Side-chain substitutions in a minibinder against a phage tail assembly protein

The surface covered by this binder was a mostly helical patch on a phage tail assembly protein from Gammaproteobacteria, with hydrophobic side chains lying among polar ones and acidic residues in the adjoining loops. The binder was a helical miniprotein of 63 residues that met this patch with its first and third helices.

Target sequence: MTEKTTTAADTDQEAAKNPNETVVALDYPLKRGSKQVHEIVVRKPRAGALRGVSLTDVLQMEVTALNKVLPRITDPALSETELRDIDPADLFQLGGAVTGFLLPRKYREEASE

Starting binder: SEKEKAYALIEKLERLGVDPKIVDDLRKELDEAPEDDDEVDYKILLMLPKLLREHFKKERDNN

Predicted structure:
Amino acid sequence: MTEKTTTAADTDQEAAKNPNETVVALDYPLKRGSKQVHEIVVRKPRAGALRGVSLTDVLQMEVTALNKVLPRITDPALSETELRDIDPADLFQLGGAVTGFLLPRKYREEASE
Amino acid sequence: SEKEKAYALIEKLERLGVDPKIVDDLRKELDEAPEDDDEVDYKILLMLPKLLREHFKKERDNN
Repeated sequence: MTEKTTTAADTDQEAAKNPNETVVALDYPLKRGSKQVHEIVVRKPRAGALRGVSLTDVLQMEVTALNKVLPRITDPALSETELRDIDPADLFQLGGAVTGFLLPRKYREEASE
Repeated sequence: SEKEKAYALIEKLERLGVDPKIVDDLRKELDEAPEDDDEVDYKILLMLPKLLREHFKKERDNN
């Protein structure tokens, strides 16, 4: 049984949560040679990750801005080539993780489901 | 202004073919917001990536 559960026994998963990182499960996994990447860790961007990138463009999901920021803050680090080939649904899911770090927390809680 | 940017985002969603009910609801909410209240703007920004993800998943599934 390799399936993850969301039961009350998932205390280890909650303890592993890092407020400076968000794990994004890709809807359409990436190929890296003979392997597939199913999950990307998006780290909270520091000021250096945003250099040369308009914050407004990132928040508005502009693809060019996402392509510049995501390589700096993803693990495994996504290349620009991979970001050109990634499914748009996953690109914007990754962008959503970035927005979650950038916007005031009170608005995040009100807007989320 | 941030409100002008929010309207542009709503138009972007409309051009992409996002559910017209959602677009109309966002536009009404923005129209009713006071000009100096940026709460609706942040709400739209937080919803934007989810709406785009769901839109492109539907497009892929239909193709």

Every structure and effect described here came from a computed prediction of the interface, not from a measurement.

The first mutant changed leucine 46 to asparagine and phenylalanine 56 to tyrosine, both in helix 3. Leu46 had rested against the target's Leu103, Tyr107, Arg108 and Ala111, and Phe56 against its Pro88, Ala89 and Phe92. The prediction classed the pair as strongly affinity-reducing, with no reliable binding position, and the starting design stayed. Adding polarity at two hydrophobic contacts was probably costly, though their shares could not be separated.

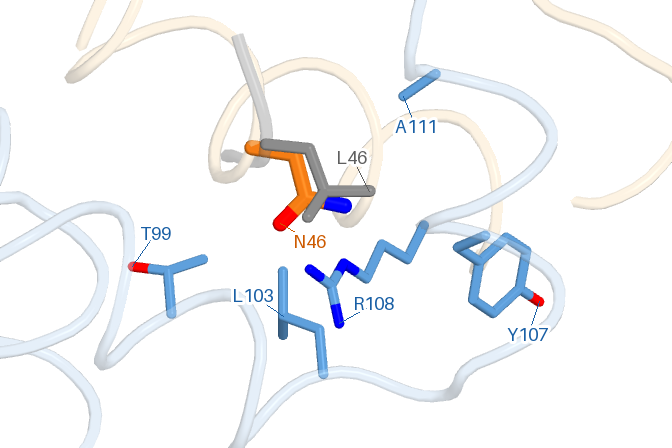
Leucine 46 to asparagine laid onto the earlier pose, with the old side chain gray, the new one orange and target Thr99, Leu103, Tyr107, Arg108 and Ala111 blue. Dashes in these pictures mark polar contacts in a single prediction; only those that persist from model to model count as bonds in the text.

Next came lysine 5 to isoleucine in helix 1, where the lysine had only grazed the target's Thr56 and Gln60. Introducing it increased the predicted affinity, making this the best design so far. Ile5 settled against target Thr56 and Leu59, while binder Leu45 moved from target Leu59 to Leu103 and binder Leu48 lost its contacts. A branched hydrophobic side chain likely suited the surface around Leu59 better than a flexible, charged one.

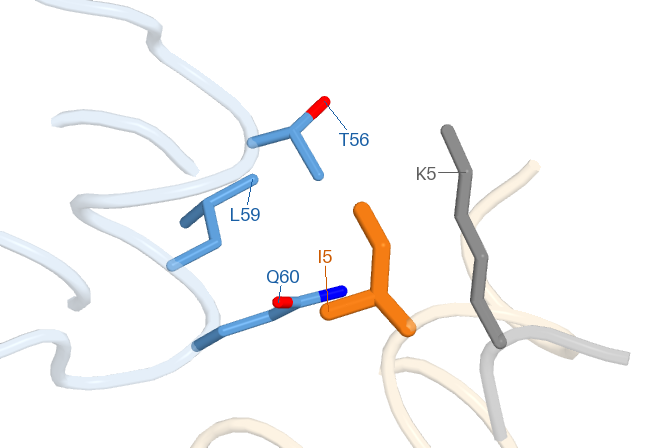
Lysine 5 to isoleucine beside target Thr56, Leu59 and Gln60.

On that background, lysine 57 was changed to arginine in helix 3, where it had formed a salt bridge with target Asp27. When this was introduced, the modelled complex was about as tight as before, and lysine was retained. Arginine made the same salt bridge, suggesting that either positive group could serve.

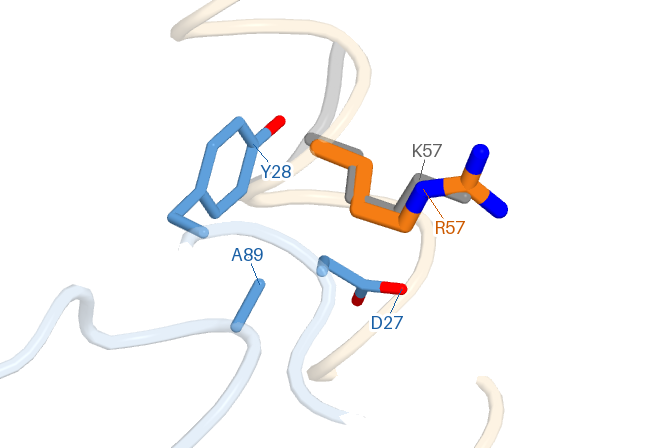
Lysine 57 to arginine near target Asp27, Tyr28 and Ala89.

Leucine 9 to valine shortened a helix 1 side chain that had touched the target's Gln60 and Met61. With it, the target was predicted to find the binder a tighter partner, so valine was carried forward. Val9 touched only Gln60, but binder Leu48 regained contact with both Gln60 and Met61. The smaller residue may have let the neighboring helix sit more snugly.

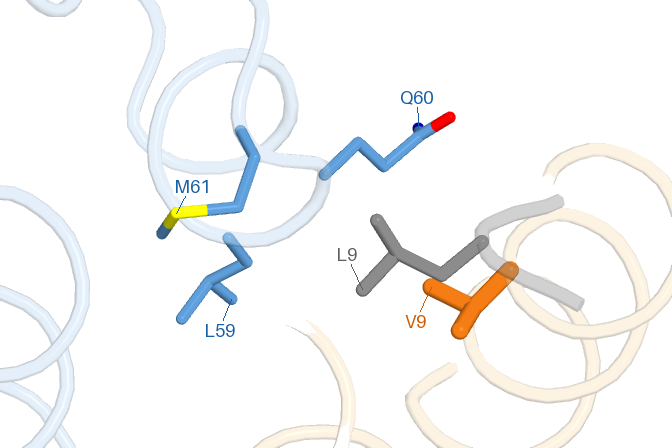
Leucine 9 to valine with target Leu59, Gln60 and Met61.

Tyrosine 42 to phenylalanine removed the hydroxyl from a helix 3 ring lying against target Leu103, Pro104 and Tyr107. The computed effect was neutral for binding, and the substitution was not adopted. Phenylalanine kept the same partners, so the hydroxyl apparently contributed little.

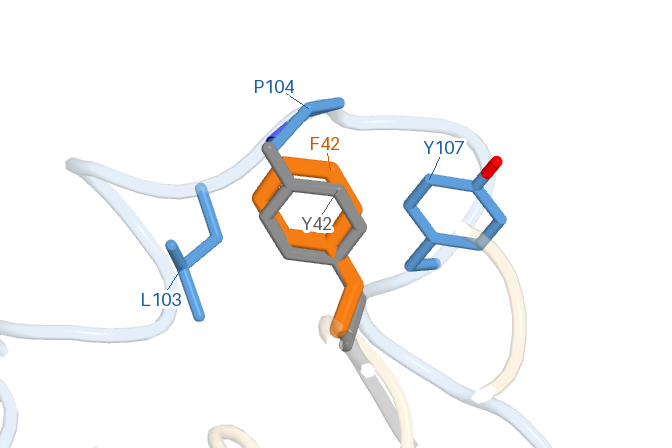
Tyrosine 42 to phenylalanine beside target Leu103, Pro104 and Tyr107.

Another mutant combined tyrosine 42 to isoleucine, at that same patch, with arginine 60 to valine. Arg60, near the end of helix 3, had leaned on target Tyr28 and paired with the charge of target Asp87. The combination was predicted to be strongly affinity-reducing and was dropped. No dependable complex emerged, which could have reflected the missing ring, the missing salt bridge or both.

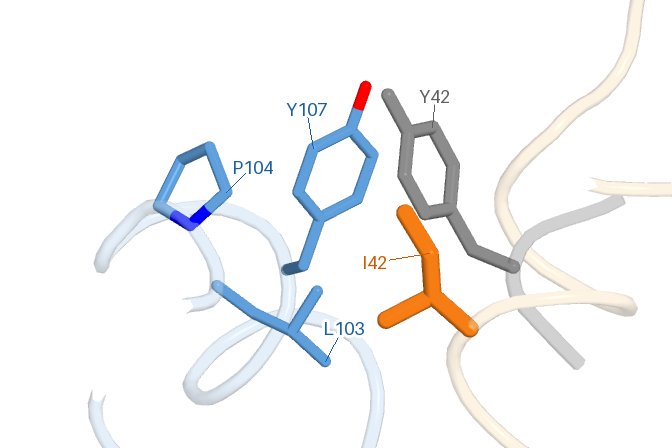
Tyrosine 42 to isoleucine with target Leu103, Pro104 and Tyr107.

Lysine 12 to serine was then tried with arginine 60 to methionine. Lys12, in helix 1, had hydrogen-bonded to the backbone of target Gln60 and formed a salt bridge with target Glu62, while Arg60 had engaged target Tyr28 and Asp87. Introducing the pair sharply decreased the expected affinity, and neither was kept. The binder's placement became uncertain, plausibly because neither new side chain could complement an acidic residue.

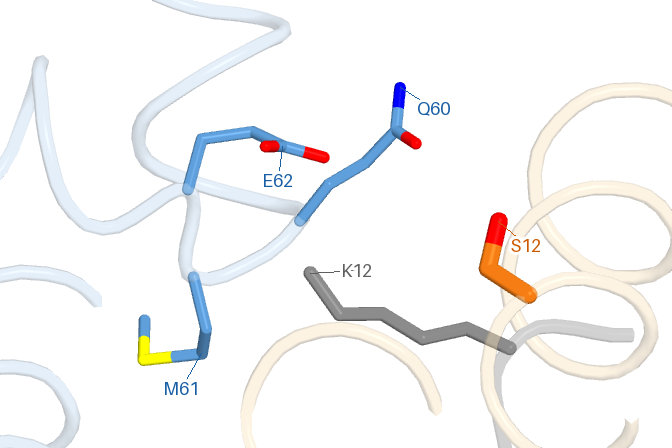
Lysine 12 to serine laid onto the earlier pose, near target Gln60, Met61 and Glu62.

Valine 9 to aspartate put a negative charge where valine had touched target Gln60. When it was introduced, the predicted complex was far weaker and had no well-defined arrangement, so valine stayed. Burying a short carboxylate means stripping away its water, and this site probably offered nothing in return.

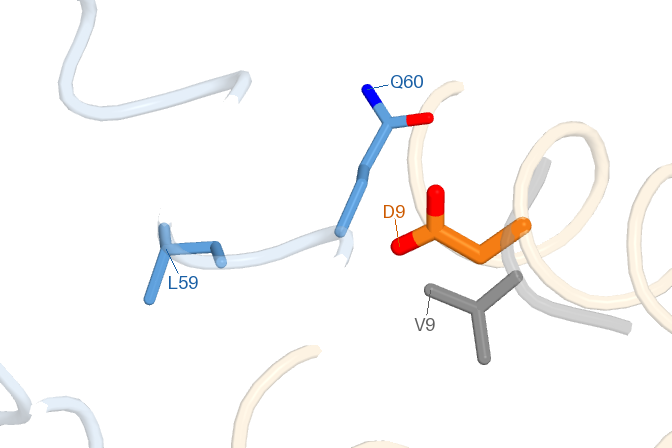
Valine 9 to aspartate laid onto the earlier pose, beside target Leu59 and Gln60.

Arginine 53 to phenylalanine replaced a helix 3 residue that had formed a salt bridge with target Asp27 and lain along target Ala89 and Gln93. The target was expected to find this mutant a looser partner, and it was set aside. The ring still reached Ala89 and Gln93 but could not pair with Asp27. Binder Arg60 picked up a salt bridge to that aspartate, apparently without making up the loss.

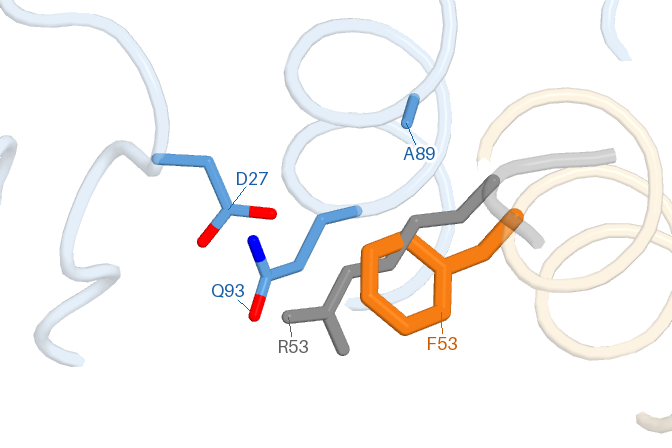
Arginine 53 to phenylalanine among target Asp27, Ala89 and Gln93.

One helical turn along, lysine 57 to tyrosine altered the other partner of target Asp27. The predicted effect was highly unfavorable for binding, and lysine remained. Tyr57 touched target Asp27 and Tyr28, but the salt bridge was gone, and binder Phe56 lost contact with target Ala89. Since arginine had been tolerated here, positive charge seemed to be what mattered.

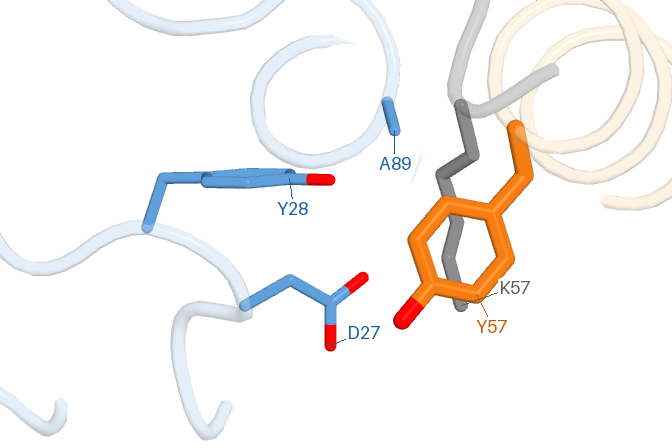
Lysine 57 to tyrosine near target Asp27, Tyr28 and Ala89.

Arginine 53 to tyrosine revisited the position facing target Asp27, Ala89 and Gln93. This mutant was classed as affinity-reducing in the prediction and was not kept. Tyr53 touched all of those residues and hydrogen-bonded to Asp27, and binder Arg60 again formed a salt bridge to that aspartate. Taken with the phenylalanine result, this suggested that a neutral ring could not replace the charge, even with a hydrogen bond.

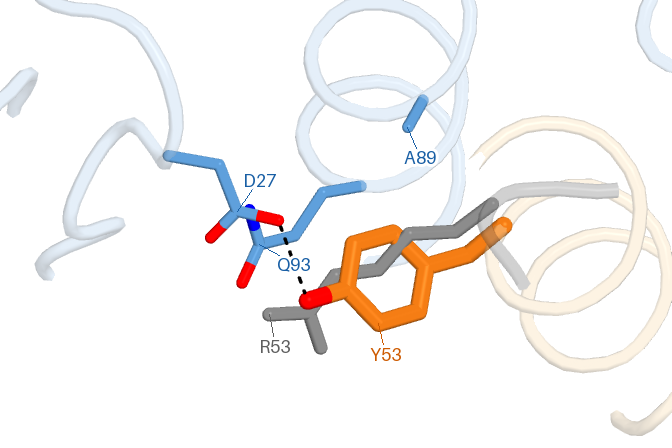
Arginine 53 to tyrosine among target Asp27, Ala89 and Gln93.

The next mutant joined tyrosine 42 to isoleucine with leucine 48 to tyrosine, both in helix 3. Tyr42 had covered target Leu103, Pro104 and Tyr107, and Leu48 had met target Gln60 and Met61. Introducing both increased the modelled affinity, and this became the best design so far. Ile42 touched only Leu103, whereas Tyr48 kept the leucine's partners and added a hydrogen bond to the backbone of Gln60. That bond was a plausible source of the gain, but neither substitution was tested alone. Ile42 was at least acceptable in this company, which cast more suspicion on the loss of binder Arg60 in its earlier pairing.

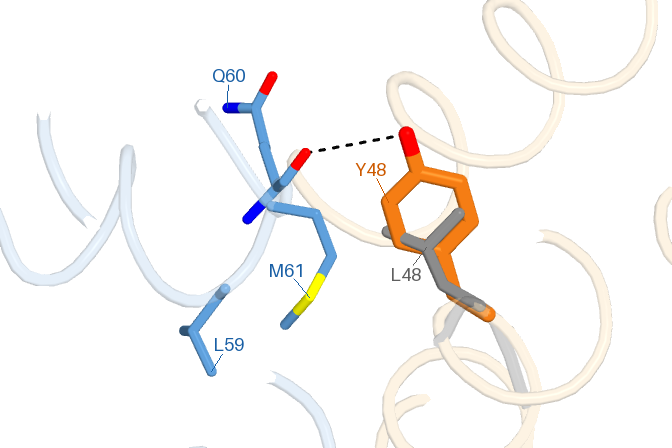
Leucine 48 to tyrosine beside target Leu59, Gln60 and Met61.

Leucine 45 to tyrosine and leucine 52 to tryptophan followed together in helix 3. Leu45 had contacted target Leu103, and Leu52 had sat against target Met61 and Phe92. When they were introduced, the computed complex was much weaker, and both leucines stayed. There was no trustworthy structure to inspect, but one or both rings may have been too large for the space.

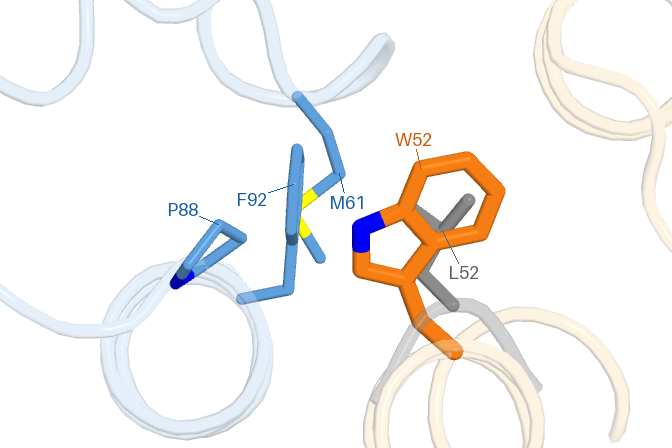
Leucine 52 to tryptophan with target Met61, Pro88 and Phe92.

Proline 49 to alanine changed a residue within helix 3 that had nestled against target Met61 and Gly96. The target was predicted to find this binder a far looser partner, with no settled position, so proline was retained. Alanine ordinarily suits a helix better, but the proline ring may have fitted the shallow spot over the glycine, or shaped the helix to match the target.

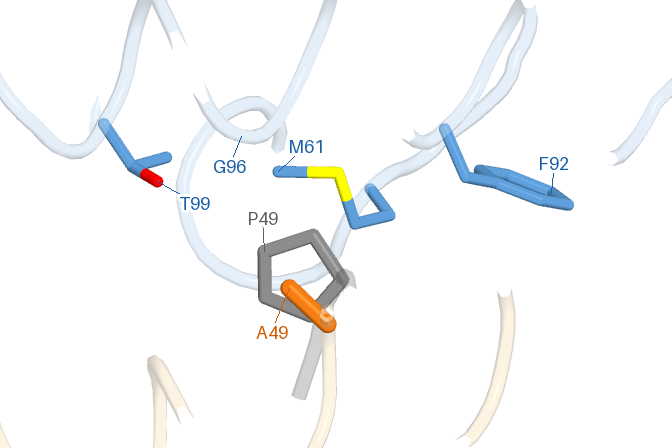
Proline 49 to alanine laid onto the earlier pose, near target Met61, Phe92, Gly96 and Thr99.

Tyrosine 48 to methionine was paired with proline 49 to valine. Both original residues had touched target Met61, with Tyr48 also bonding to the target's Gln60 backbone and Pro49 covering its Gly96. The expected effect was very unfavorable for binding, and the pair was discarded. No convincing complex was found. Methionine could not donate the tyrosine's hydrogen bond, although the alanine mutant suggested that losing proline might have been enough.

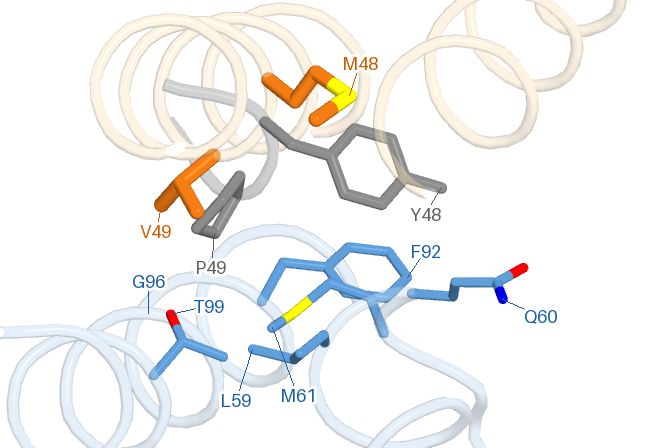
Tyrosine 48 to methionine and proline 49 to valine laid onto the earlier pose, with target residues including Gln60, Met61 and Gly96.

Leucine 52 to tryptophan was also combined with lysine 57 to tyrosine, changing the residues that had met target Met61 and Phe92 and target Asp27, respectively. The prediction classed this mutant as strongly affinity-reducing and could not place it with confidence, so it was dropped. Tyr57 had already been very costly alone, so little could be inferred about tryptophan.

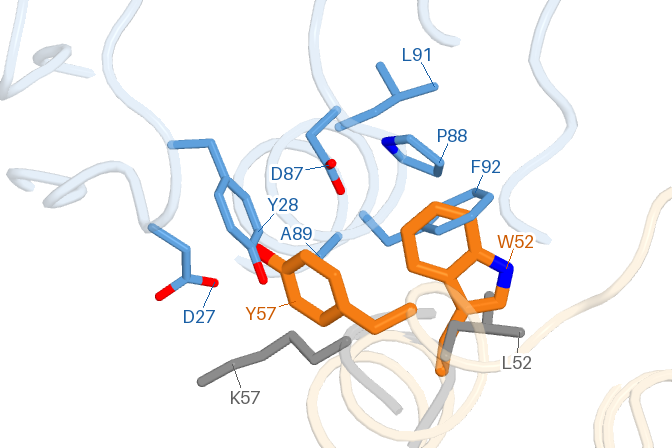
Leucine 52 to tryptophan and lysine 57 to tyrosine laid onto the earlier pose, with target residues including Asp27, Tyr28, Pro88 and Phe92.

Valine 9 to lysine placed a long, positive side chain at the contact with target Gln60. Introducing it decreased the predicted affinity, and valine was kept. Lys9 still touched Gln60, but binder Ile5 lost target Leu59, while binder Leu45 gained target Leu59 and Thr99. Together with the leucine and aspartate results, this pointed to a site suited to something small and nonpolar.

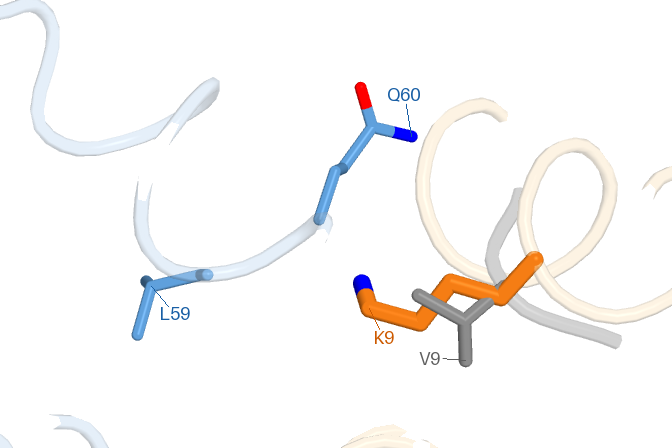
Valine 9 to lysine beside target Leu59 and Gln60.

Aspartate 38 to glutamate lengthened a residue early in helix 3 that had made no consistent contact with the target. When it was introduced, the modelled complex was essentially no different, and aspartate stayed. Glu38 only brushed target Tyr107, probably too peripheral a contact to matter.

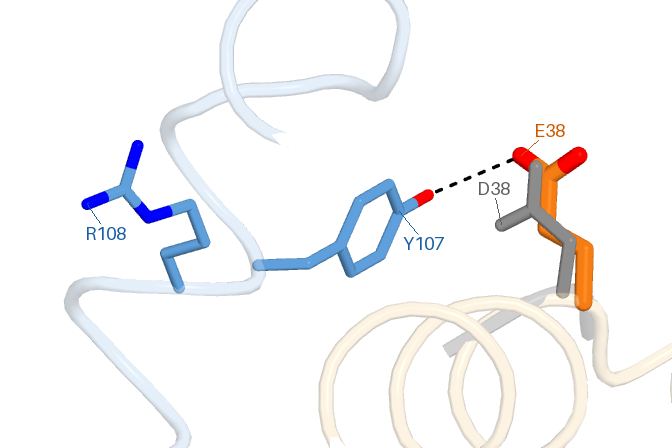
Aspartate 38 to glutamate near target Tyr107 and Arg108.

The best design overall carried lysine 5 to isoleucine, leucine 9 to valine, tyrosine 42 to isoleucine and leucine 48 to tyrosine. It was predicted to bind far better than the start, with a confidently modelled interface.

Final binder: SEKEIAYAVIEKLERLGVDPKIVDDLRKELDEAPEDDDEVDIKILLMYPKLLREHFKKERDNN

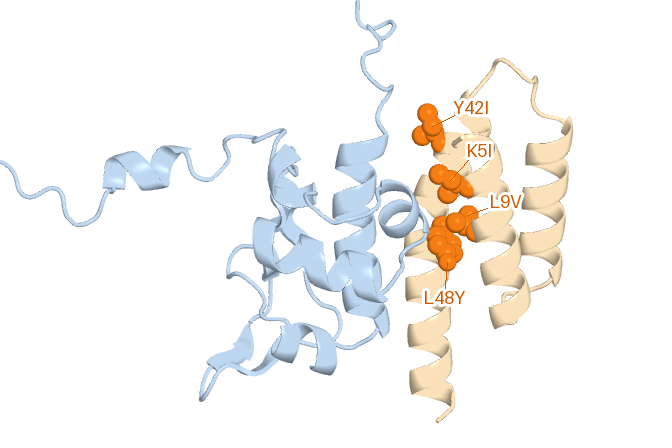
The whole final complex, with the target pale blue, the binder pale orange and the side chains that differ from the start as orange spheres.

Against the target's stretch from Thr56 to Met61, the predictions favored a branched hydrophobic residue at binder position 5, a small nonpolar one at 9 and, when paired with Ile42, a tyrosine at 48 that could reach the backbone. Along helix 3, Ile42, Leu45 and Leu46 covered target Leu103, Pro49 lay over target Gly96, and Leu52 and Phe56 met target Phe92. The acidic loops called for positive partners: arginine at 53 and lysine or arginine at 57 for target Asp27, and probably Lys12 for target Glu62 and Arg60 for target Asp87, though those two were changed only in double mutants.

The predictions argued against charge at binder position 9, replacing Pro49, and trading the positive residues at 53 or 57 for aromatic rings. Less certainly, because the substitutions came in pairs, they also disfavored added polarity at 46 and 56 and added bulk at 45 and 52.